# Side-chain swaps in a minibinder for a STAS/SEC14 protein

The target is a STAS/SEC14 domain-containing protein from Hymenobacter.

Target sequence: MPILETVLLDTPTLLILHEPRLQLLRVTWRGQYDAKSARTGCEHILAHICHTRCSLMLNDSSEVYGDWWKAGEWVGQVFAFELGKRGIRAVAWINAMDWPSRHSVASTLPHVQGLEVWIFDFDEQDAAYAWLLSQTPPAAA

Starting binder sequence: PEPLTEEEKLKLLAALQRIILEWKAANPGASPGEYEAVIAEIMAIYARLHYNTDYSPAARRLIQ

Modelled complex:
């Protein structure tokens, strides 16, 4: 059991943890997602960031399935911008195993601007975490 | 056969990801191409077990 983290949200489909020592928000998505529920999950993340001082986000979607591609533009443009506005400078995004979910990630990435995002595969949690800890702020566009 | 429950779908994902992790541990010298081929094969098995109810009994055996 991790000792140095706080649970901000714990539902069957979304777990949000805060590691204050690392200024890290750890988000774990699980189960079926569509465009509406993906957007709702993103709105929960934004609400909880307001209560923390995080600069790093680990976005673990390895256990997601379903097709949420129709939210991709909003996620890439609006959500990513709002994350940056709230202090997030780097996101490690752990990809899903499910093909429709992987396609949704691929459809989102071209819309992301002004935020350092790196994709890791669904079995690369340790590499994603290590990359985040090594990160510097992205250069201004 | 009965469709997988949401809990069973999550267990299926976890089981197949564990198989990949075990393969990587057993094959530390694998090339990127070998790794990609294993990932593709596991993902095809996942899609069959997850999206085709005829395979729900096989999926249940895997996640037992």
């Amino acid at each position: 059991m991790p000792i140095l983290e706080t649970v901000l949200l714990d539902t069957p489909t979304l777990l949000i943890l805060h590691e204050p020592r690392l200024q890290l928000l750890r988000v774990t998505w699980r189960g079926q997602y569509d465009a509406k529920s993906a957007r709702t999950g993103c709105e929960h993340i934004l609400a909880h960031i307001c209560h923390t001082r995080c600069s790093l986000m680990l976005n673990d979607s390895s256990e997601v399935y379903g097709d949420w591609w129709k939210a991709g533009e909003w996620v890439g443009q609006v959500f990513a911008f709002e994350l940056g506005k709230r202090g997030i400078r780097a996101v490690a995004w752990i990809n899903a195993m499910d093909w429709p979910s992987r396609h949704s990630v691929a459809s989102t990435l071209p819309h992301v601007q002004g935020l350092e995002v790196w994709i890791f595969d669904f079995d690369e949690q340790d590499a994603a975490y290590a990359w985040l800890l090594s990160q510097t702020p992205p250069a201004a566009a | 056969p009965e469709p997988l429950t949401e809990e069973e779908k999550l267990k299926l994902l976890a089981a197949l990801q564990r198989i990949i992790l075990e393969w990587k541990a057993a094959n530390p010298g694998a090339s990127p191409g070998e790794y990609e081929a294993v990932i593709a094969e596991i993902m095809a098995i996942y899609a069959r077990l997850h999206y085709n109810t005829d395979y729900s009994p096989a999926a249940r055996r895997l996640i037992q």

Every structure and outcome here is a computed prediction, with no experiment to confirm it.

## The central interface and the acidic loops

If the binder carried M43R, in helix 2, would its predicted binding to the target get stronger?

Prediction: No, it would weaken relative to the parent, meaning the best design so far, here the starting binder. Binder M43 rests against target M97, W99, R102 and F122. Arginine gives up that packing and brings its positive charge close to target R102. Lost nonpolar contact and charge repulsion probably both count against it.

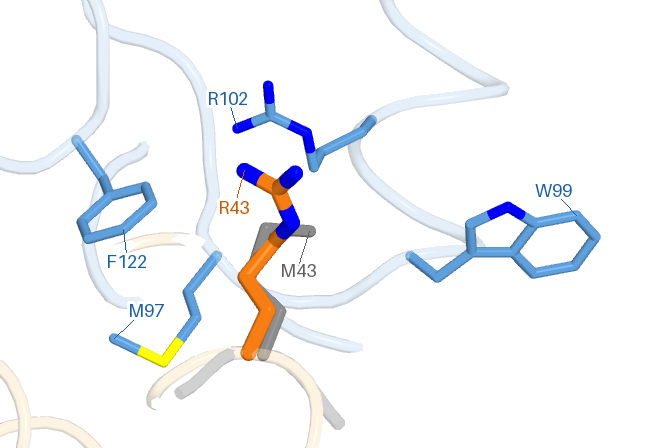
M43R beside target M97, W99, R102 and F122, with the old side chain gray, the new one orange and the target's residues blue. Each close-up shows one of several predicted models, with close polar atoms joined by dashes; only those that persist from model to model count as bonds in the text.

Is the expected effect of K24Y, in binder helix 1, on affinity enhancing, neutral or detrimental?

Prediction: Strongly detrimental. The parent's K24 forms a salt bridge with target D123, which an uncharged tyrosine cannot reproduce. The variant has no reliably modelled position on the target, so the tyrosine's own contacts are unknown.

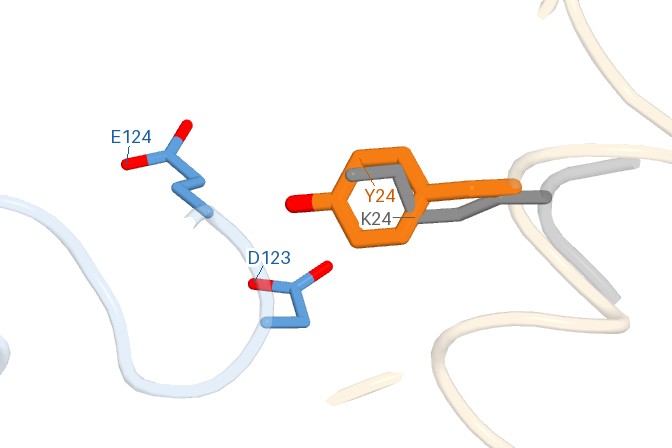
K24Y laid onto the parent's pose, near target D123 and E124.

Would Y46K, in binder helix 2, be a gain or a loss for modelled binding?

Prediction: A large loss. Binder Y46 lies against target M97 and D98 and hydrogen-bonds to D98. Lysine might seem a natural partner for that aspartate, but no dependable bound arrangement emerges. The site probably suits tyrosine's combination of a broad ring and a hydroxyl better than a flexible, charged chain.

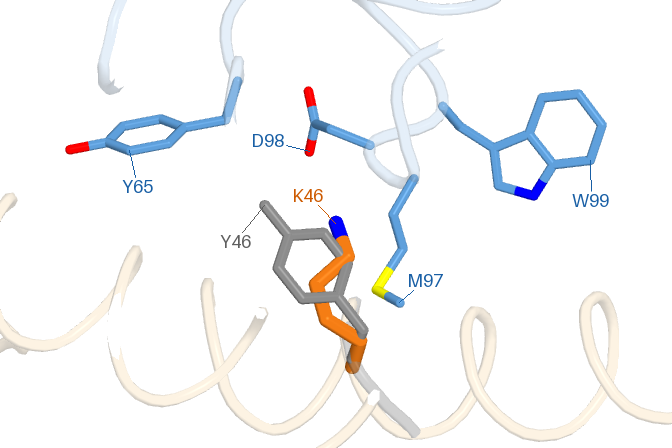
Y46K laid onto the parent's pose, near target Y65, M97, D98 and W99.

Does predicted binding get worse or better with Q17K, in binder helix 1?

Prediction: Much better, most likely. Binder Q17 hydrogen-bonds to the backbone of target S62 and touches M97 and F122. Lysine also hydrogen-bonds to S62 and touches M97, but it leaves F122, lies along S62 and E63, and forms a salt bridge with E63. That charge pair plausibly drives the gain.

Elsewhere, binder E6 adds a backbone hydrogen bond with target Y65 and binder L10 reaches target G31, while binder L16, I20 and M43 shed some packing. This variant becomes the parent.

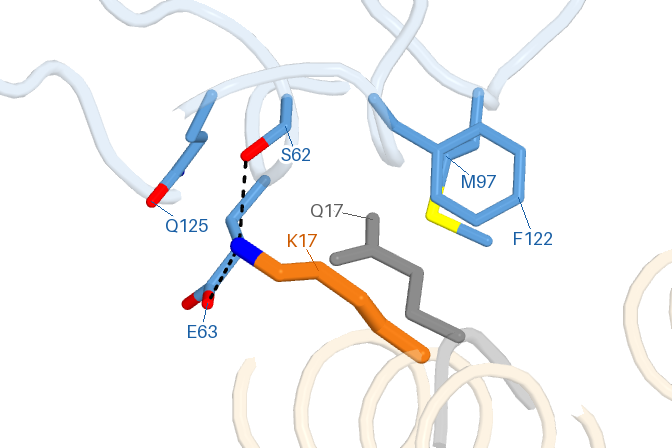
Q17K among target S62, E63, M97, F122 and Q125.

If the binder carried K17R at that same position, would its modelled binding get stronger?

Prediction: No, it would weaken sharply. Arginine keeps the charge but lies against target M97 and F122, without lysine's bonds to S62 and E63. The binder shifts: its K24 and Y35 engage target D121, and its L10 leaves target R30 and G31. Positive charge alone seems insufficient, perhaps because arginine's larger tip fits poorly beside target S62 and E63.

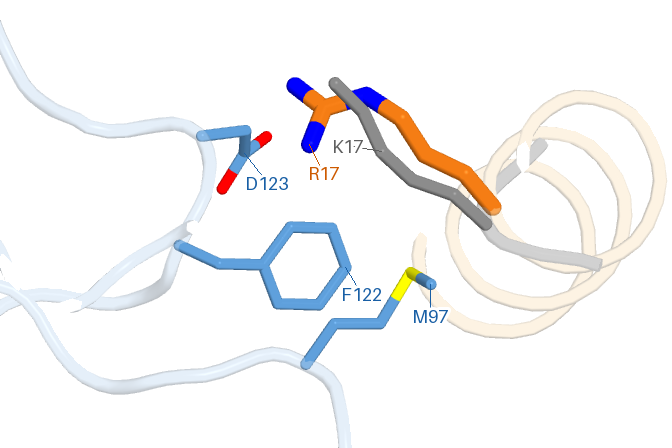
K17R with the parent laid onto the new pose, near target M97, F122 and D123.

How would you classify the predicted effect of K24R, in binder helix 1, on affinity: enhancing, neutral or detrimental?

Prediction: Detrimental, by a wide margin. Both side chains form a salt bridge with target D123, and the only contact lost is between binder L10 and target G31. The contacts do not explain so large a drop. Lysine stays.

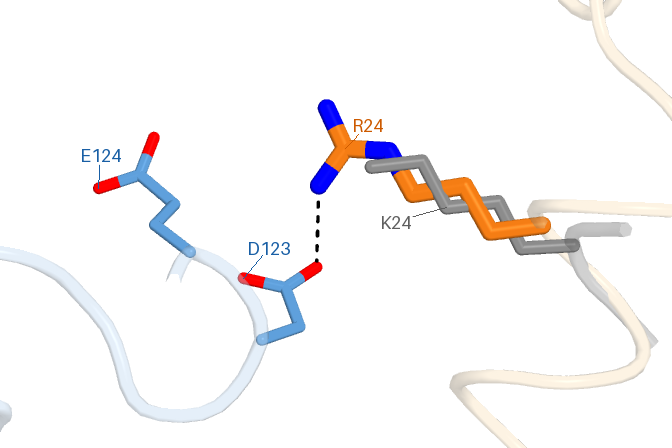
K24R beside target D123 and E124.

## The two helices along the Y65 and D123 loops

Would L13I, in binder helix 1, be a gain or a loss for computed binding?

Prediction: Neither one. Leucine sits against target E63 and M97, and isoleucine keeps both while also reaching target Y65. These equally sized nonpolar side chains appear to do the same job, and the parent keeps L13.

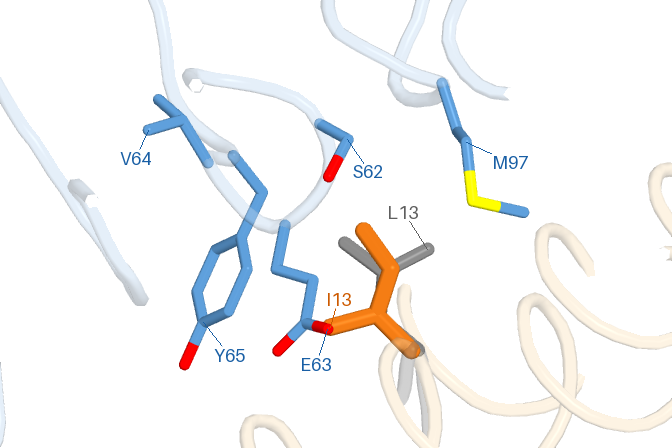
L13I with target S62, E63, V64, Y65 and M97.

Is binding expected to get worse or better with I39R, in binder helix 2?

Prediction: Better, most likely. Isoleucine touches only F122 in an otherwise acidic stretch of target loop. Arginine keeps that contact, leans on D121 and forms salt bridges with D121, D123 and E124, so a long polar side chain seems a better match for this surface.

Binder K24 also gains a hydrogen bond to the backbone of target D123, while binder Y35 loses its hydrogen bond to that residue. I39R joins Q17K in the parent.

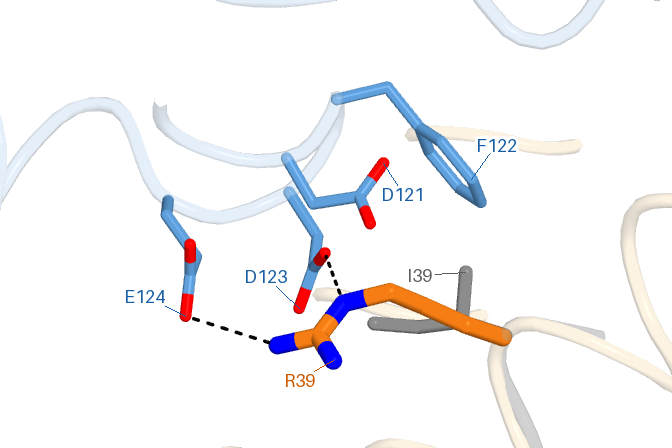
I39R with the parent laid onto the new pose, near target D121, F122, D123 and E124.

If the binder carried L13M, in helix 1, would its predicted binding get stronger?

Prediction: No, it would stay about the same. Methionine preserves leucine's contacts with target E63 and M97 and adds Y65, while binder M43 picks up target M97. The extra packing brings no clear benefit, and the swap is not kept.

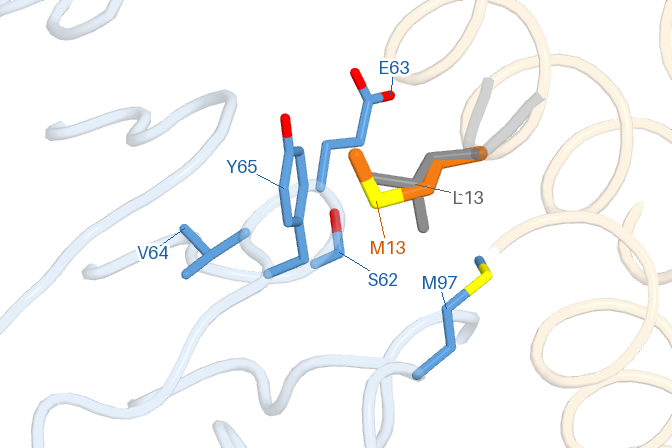
L13M with target S62, E63, V64, Y65 and M97.

Is R39Q, in binder helix 2, enhancing, neutral or detrimental for modelled affinity?

Prediction: Neutral. Glutamine gives up arginine's salt bridges but hydrogen-bonds to target D121 and D123 and still lies against D121 and F122. Binder Y35 also recovers its hydrogen bond to target D123. These bonds may make up for the missing charge, which is apparently dispensable in this parent. R39 stays.

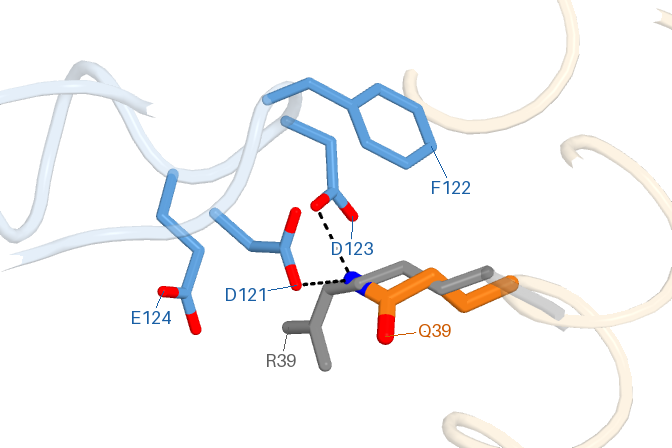
R39Q facing target D121, F122, D123 and E124.

Would K9T, in binder helix 1, be a gain or a loss for predicted binding?

Prediction: A loss. Threonine touches target Y65 as lysine does, but binder E6 loses its hydrogen bond to that tyrosine. A new contact between binder Y51 and target P100 apparently does not compensate. Lysine's longer chain may help hold this end of the helix in position for the E6 bond.

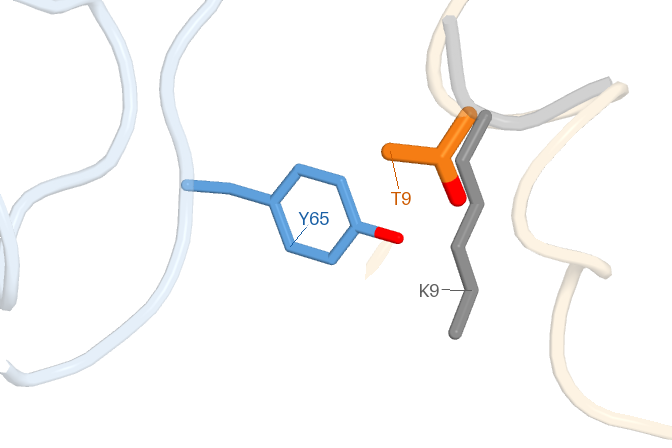
K9T beside target Y65.

Does computed binding get worse or better with I20H, in binder helix 1?

Prediction: Most likely neither. Histidine retains isoleucine's packing against target F122 and D123 and adds a hydrogen bond to D123. Binder E6 and L13 gain contact with target Y65, while binder L16 loses target M97. The new bond may only repay the cost of taking a polar group out of water. I20 remains.

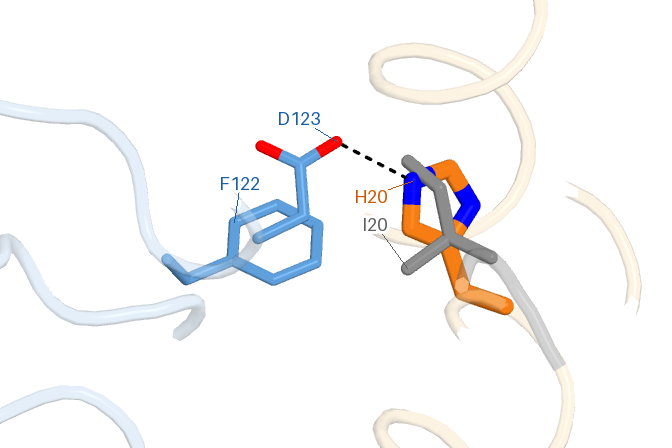
I20H beside target F122 and D123.

If the binder carried Y35I, in helix 2, would its binding be expected to get stronger?

Prediction: Yes, it would get stronger. In this parent, Y35 has no consistent contact with the target, and isoleucine only grazes target D123. The contacts do not account for the gain, though a smaller side chain might leave more room for binder R39, one helical turn away. Y35I is carried forward with Q17K and I39R.

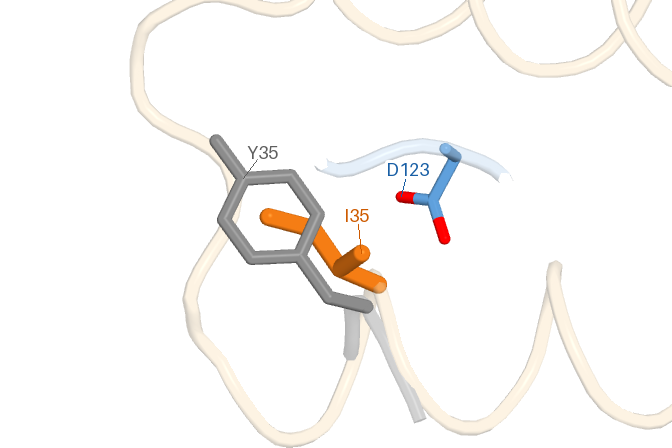
Y35I near target D123.

Which describes the predicted effect of I20Q, in binder helix 1, on affinity: enhancing, neutral or detrimental?

Prediction: Neutral. The parent's I20 now touches only target D123. Glutamine touches both F122 and D123 and hydrogen-bonds to the aspartate. As with histidine, an added polar bond here brings no evident advantage, and the parent is unchanged.

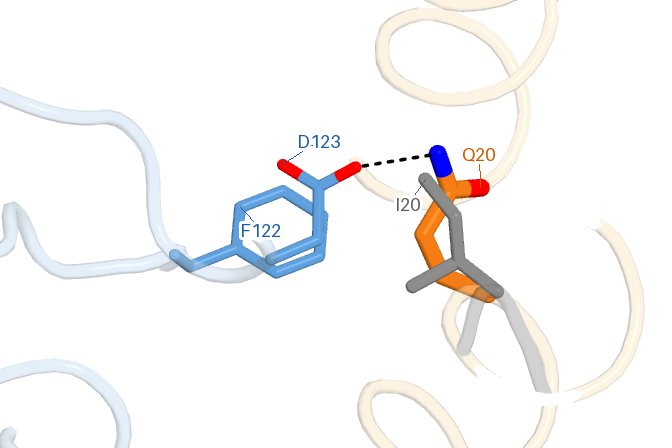
I20Q beside target F122 and D123.

Would L13F, in binder helix 1, be a gain or a loss for modelled binding?

Prediction: Neither one. The ring keeps leucine's contacts with target E63 and M97 and extends to Y65. Binder K9 gains a hydrogen bond to target Y65 and binder K17 reaches target M97 and F122, while binder L10 loses target G31. Position 13 seems tolerant of varied nonpolar shapes, and leucine stays.

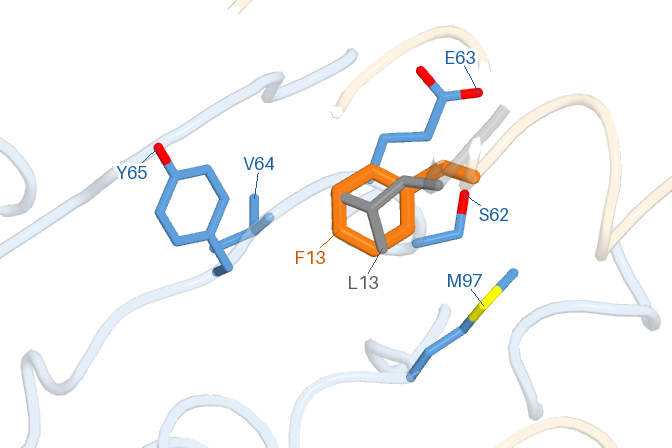
L13F with target S62, E63, V64, Y65 and M97.

## The polar rim and the W99 patch

Does predicted binding get worse or better with L21K, in binder helix 1?

Prediction: Most likely neither. Lysine rests against target D123 as leucine does and adds a hydrogen bond to target Q125. Meanwhile, binder E36 comes close to target D121, putting two negative charges together. The effects may cancel, or both may be small. L21 is retained.

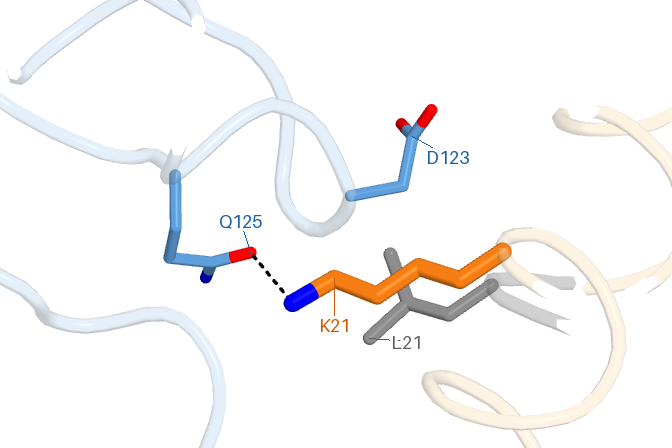
L21K near target D123 and Q125.

If the binder carried R39H, in helix 2, would its computed binding get stronger?

Prediction: No, it would weaken instead. Histidine keeps the packing against target D121 and F122 but replaces the salt bridges with hydrogen bonds to D121 and D123. Glutamine makes the same exchange without penalty, so lost charge is an incomplete explanation. The rigid ring may fit less well, or charge may matter more now that the binder lacks Y35 to supply another hydrogen bond.

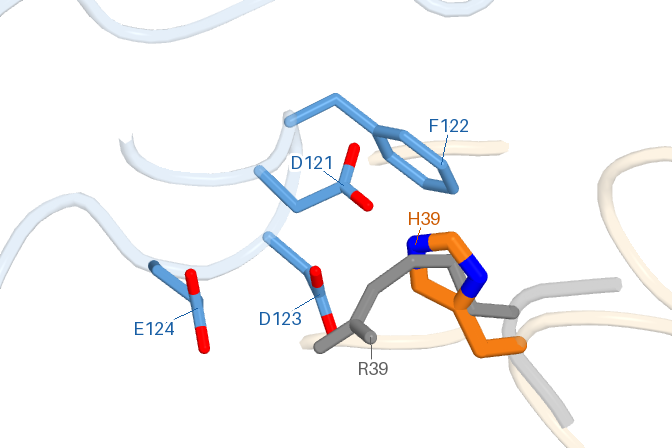
R39H facing target D121, F122, D123 and E124.

Would you class A14V, in binder helix 1, as enhancing, neutral or detrimental for expected affinity?

Prediction: Neutral. Alanine only brushes target E63, whereas valine makes fuller contact with it, and binder L10 loses target G31. Extra nonpolar bulk against a charged side chain probably offers little, and A14 stays.

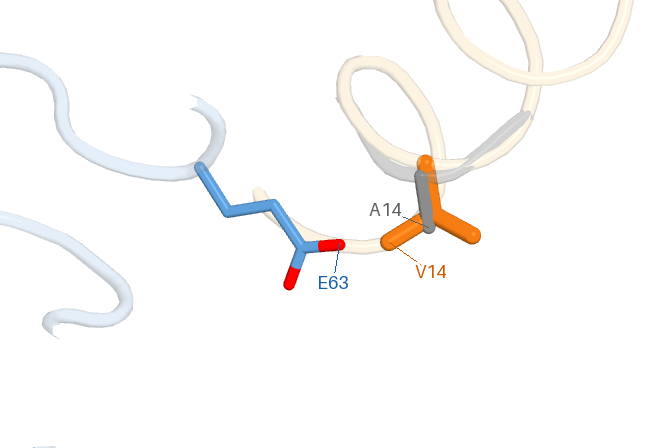
A14V beside target E63.

Would M43D, in binder helix 2, be a gain or a loss for predicted binding?

Prediction: A large loss. The parent's M43 nestles against target W99, R102 and F122, and with aspartate the binder cannot be placed on the target with any certainty. A negative charge could in principle pair with R102, but a short, charged side chain is probably a poor substitute for methionine against two aromatic rings. Together with M43R, this suggests that the patch favors nonpolar packing over either charge.

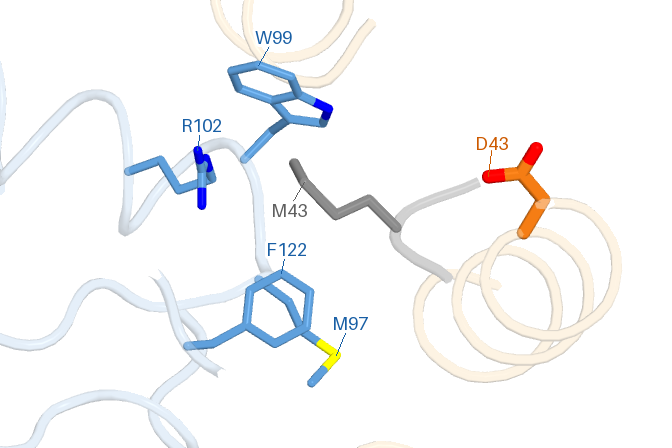
M43D laid onto the parent's pose, near target M97, W99, R102 and F122.

## The whole interface

The best design overall carries Q17K, Y35I and I39R. It ranks far above the starting binder in predicted binding, and its interface is modelled with confidence.

Final binder sequence: PEPLTEEEKLKLLAALKRIILEWKAANPGASPGEIEAVRAEIMAIYARLHYNTDYSPAARRLIQ

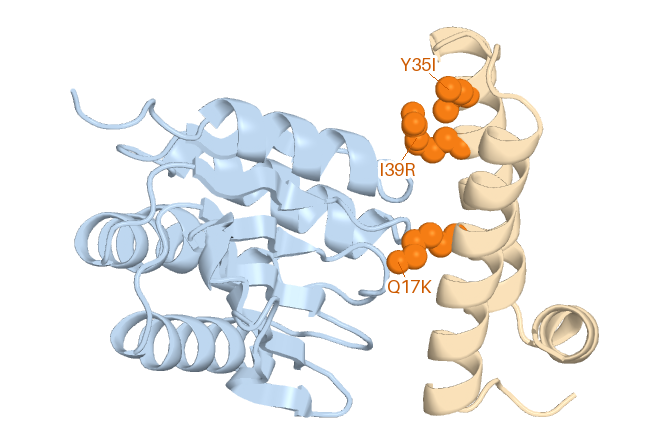
The whole final complex, with the target pale blue, the binder pale orange and the side chains that differ from the start as orange spheres.

The predictions favor a binder that combines central packing with well-placed positive charges facing the target's acidic loops. At the center, they favor methionine at binder position 43, against target W99, R102 and F122, and tyrosine at 46, against target M97 and D98. Along helix 1, they favor lysine at 17 for target S62 and E63, at 24 for target D123, and at 9 beside target Y65.

At binder position 39, they favor a long polar side chain that reaches the target loop from D121 to E124. Arginine serves, and glutamine does about as well in a binder that still has Y35. With R39 present, isoleucine is preferred to tyrosine at 35. Binder E6, L10, L16, I42, H50 and Y51 also touch the target, but their preferences are untested.

Binder positions 13, 14, 20 and 21 accept the swaps tried, though the added contacts bring no clear predicted gain. The changes to avoid are charged residues at 43, lysine at 46, tyrosine at 24, threonine at 9 and histidine at 39. The predictions also weigh heavily against arginine at 17 or 24, even though it carries the same charge as the lysine it replaces.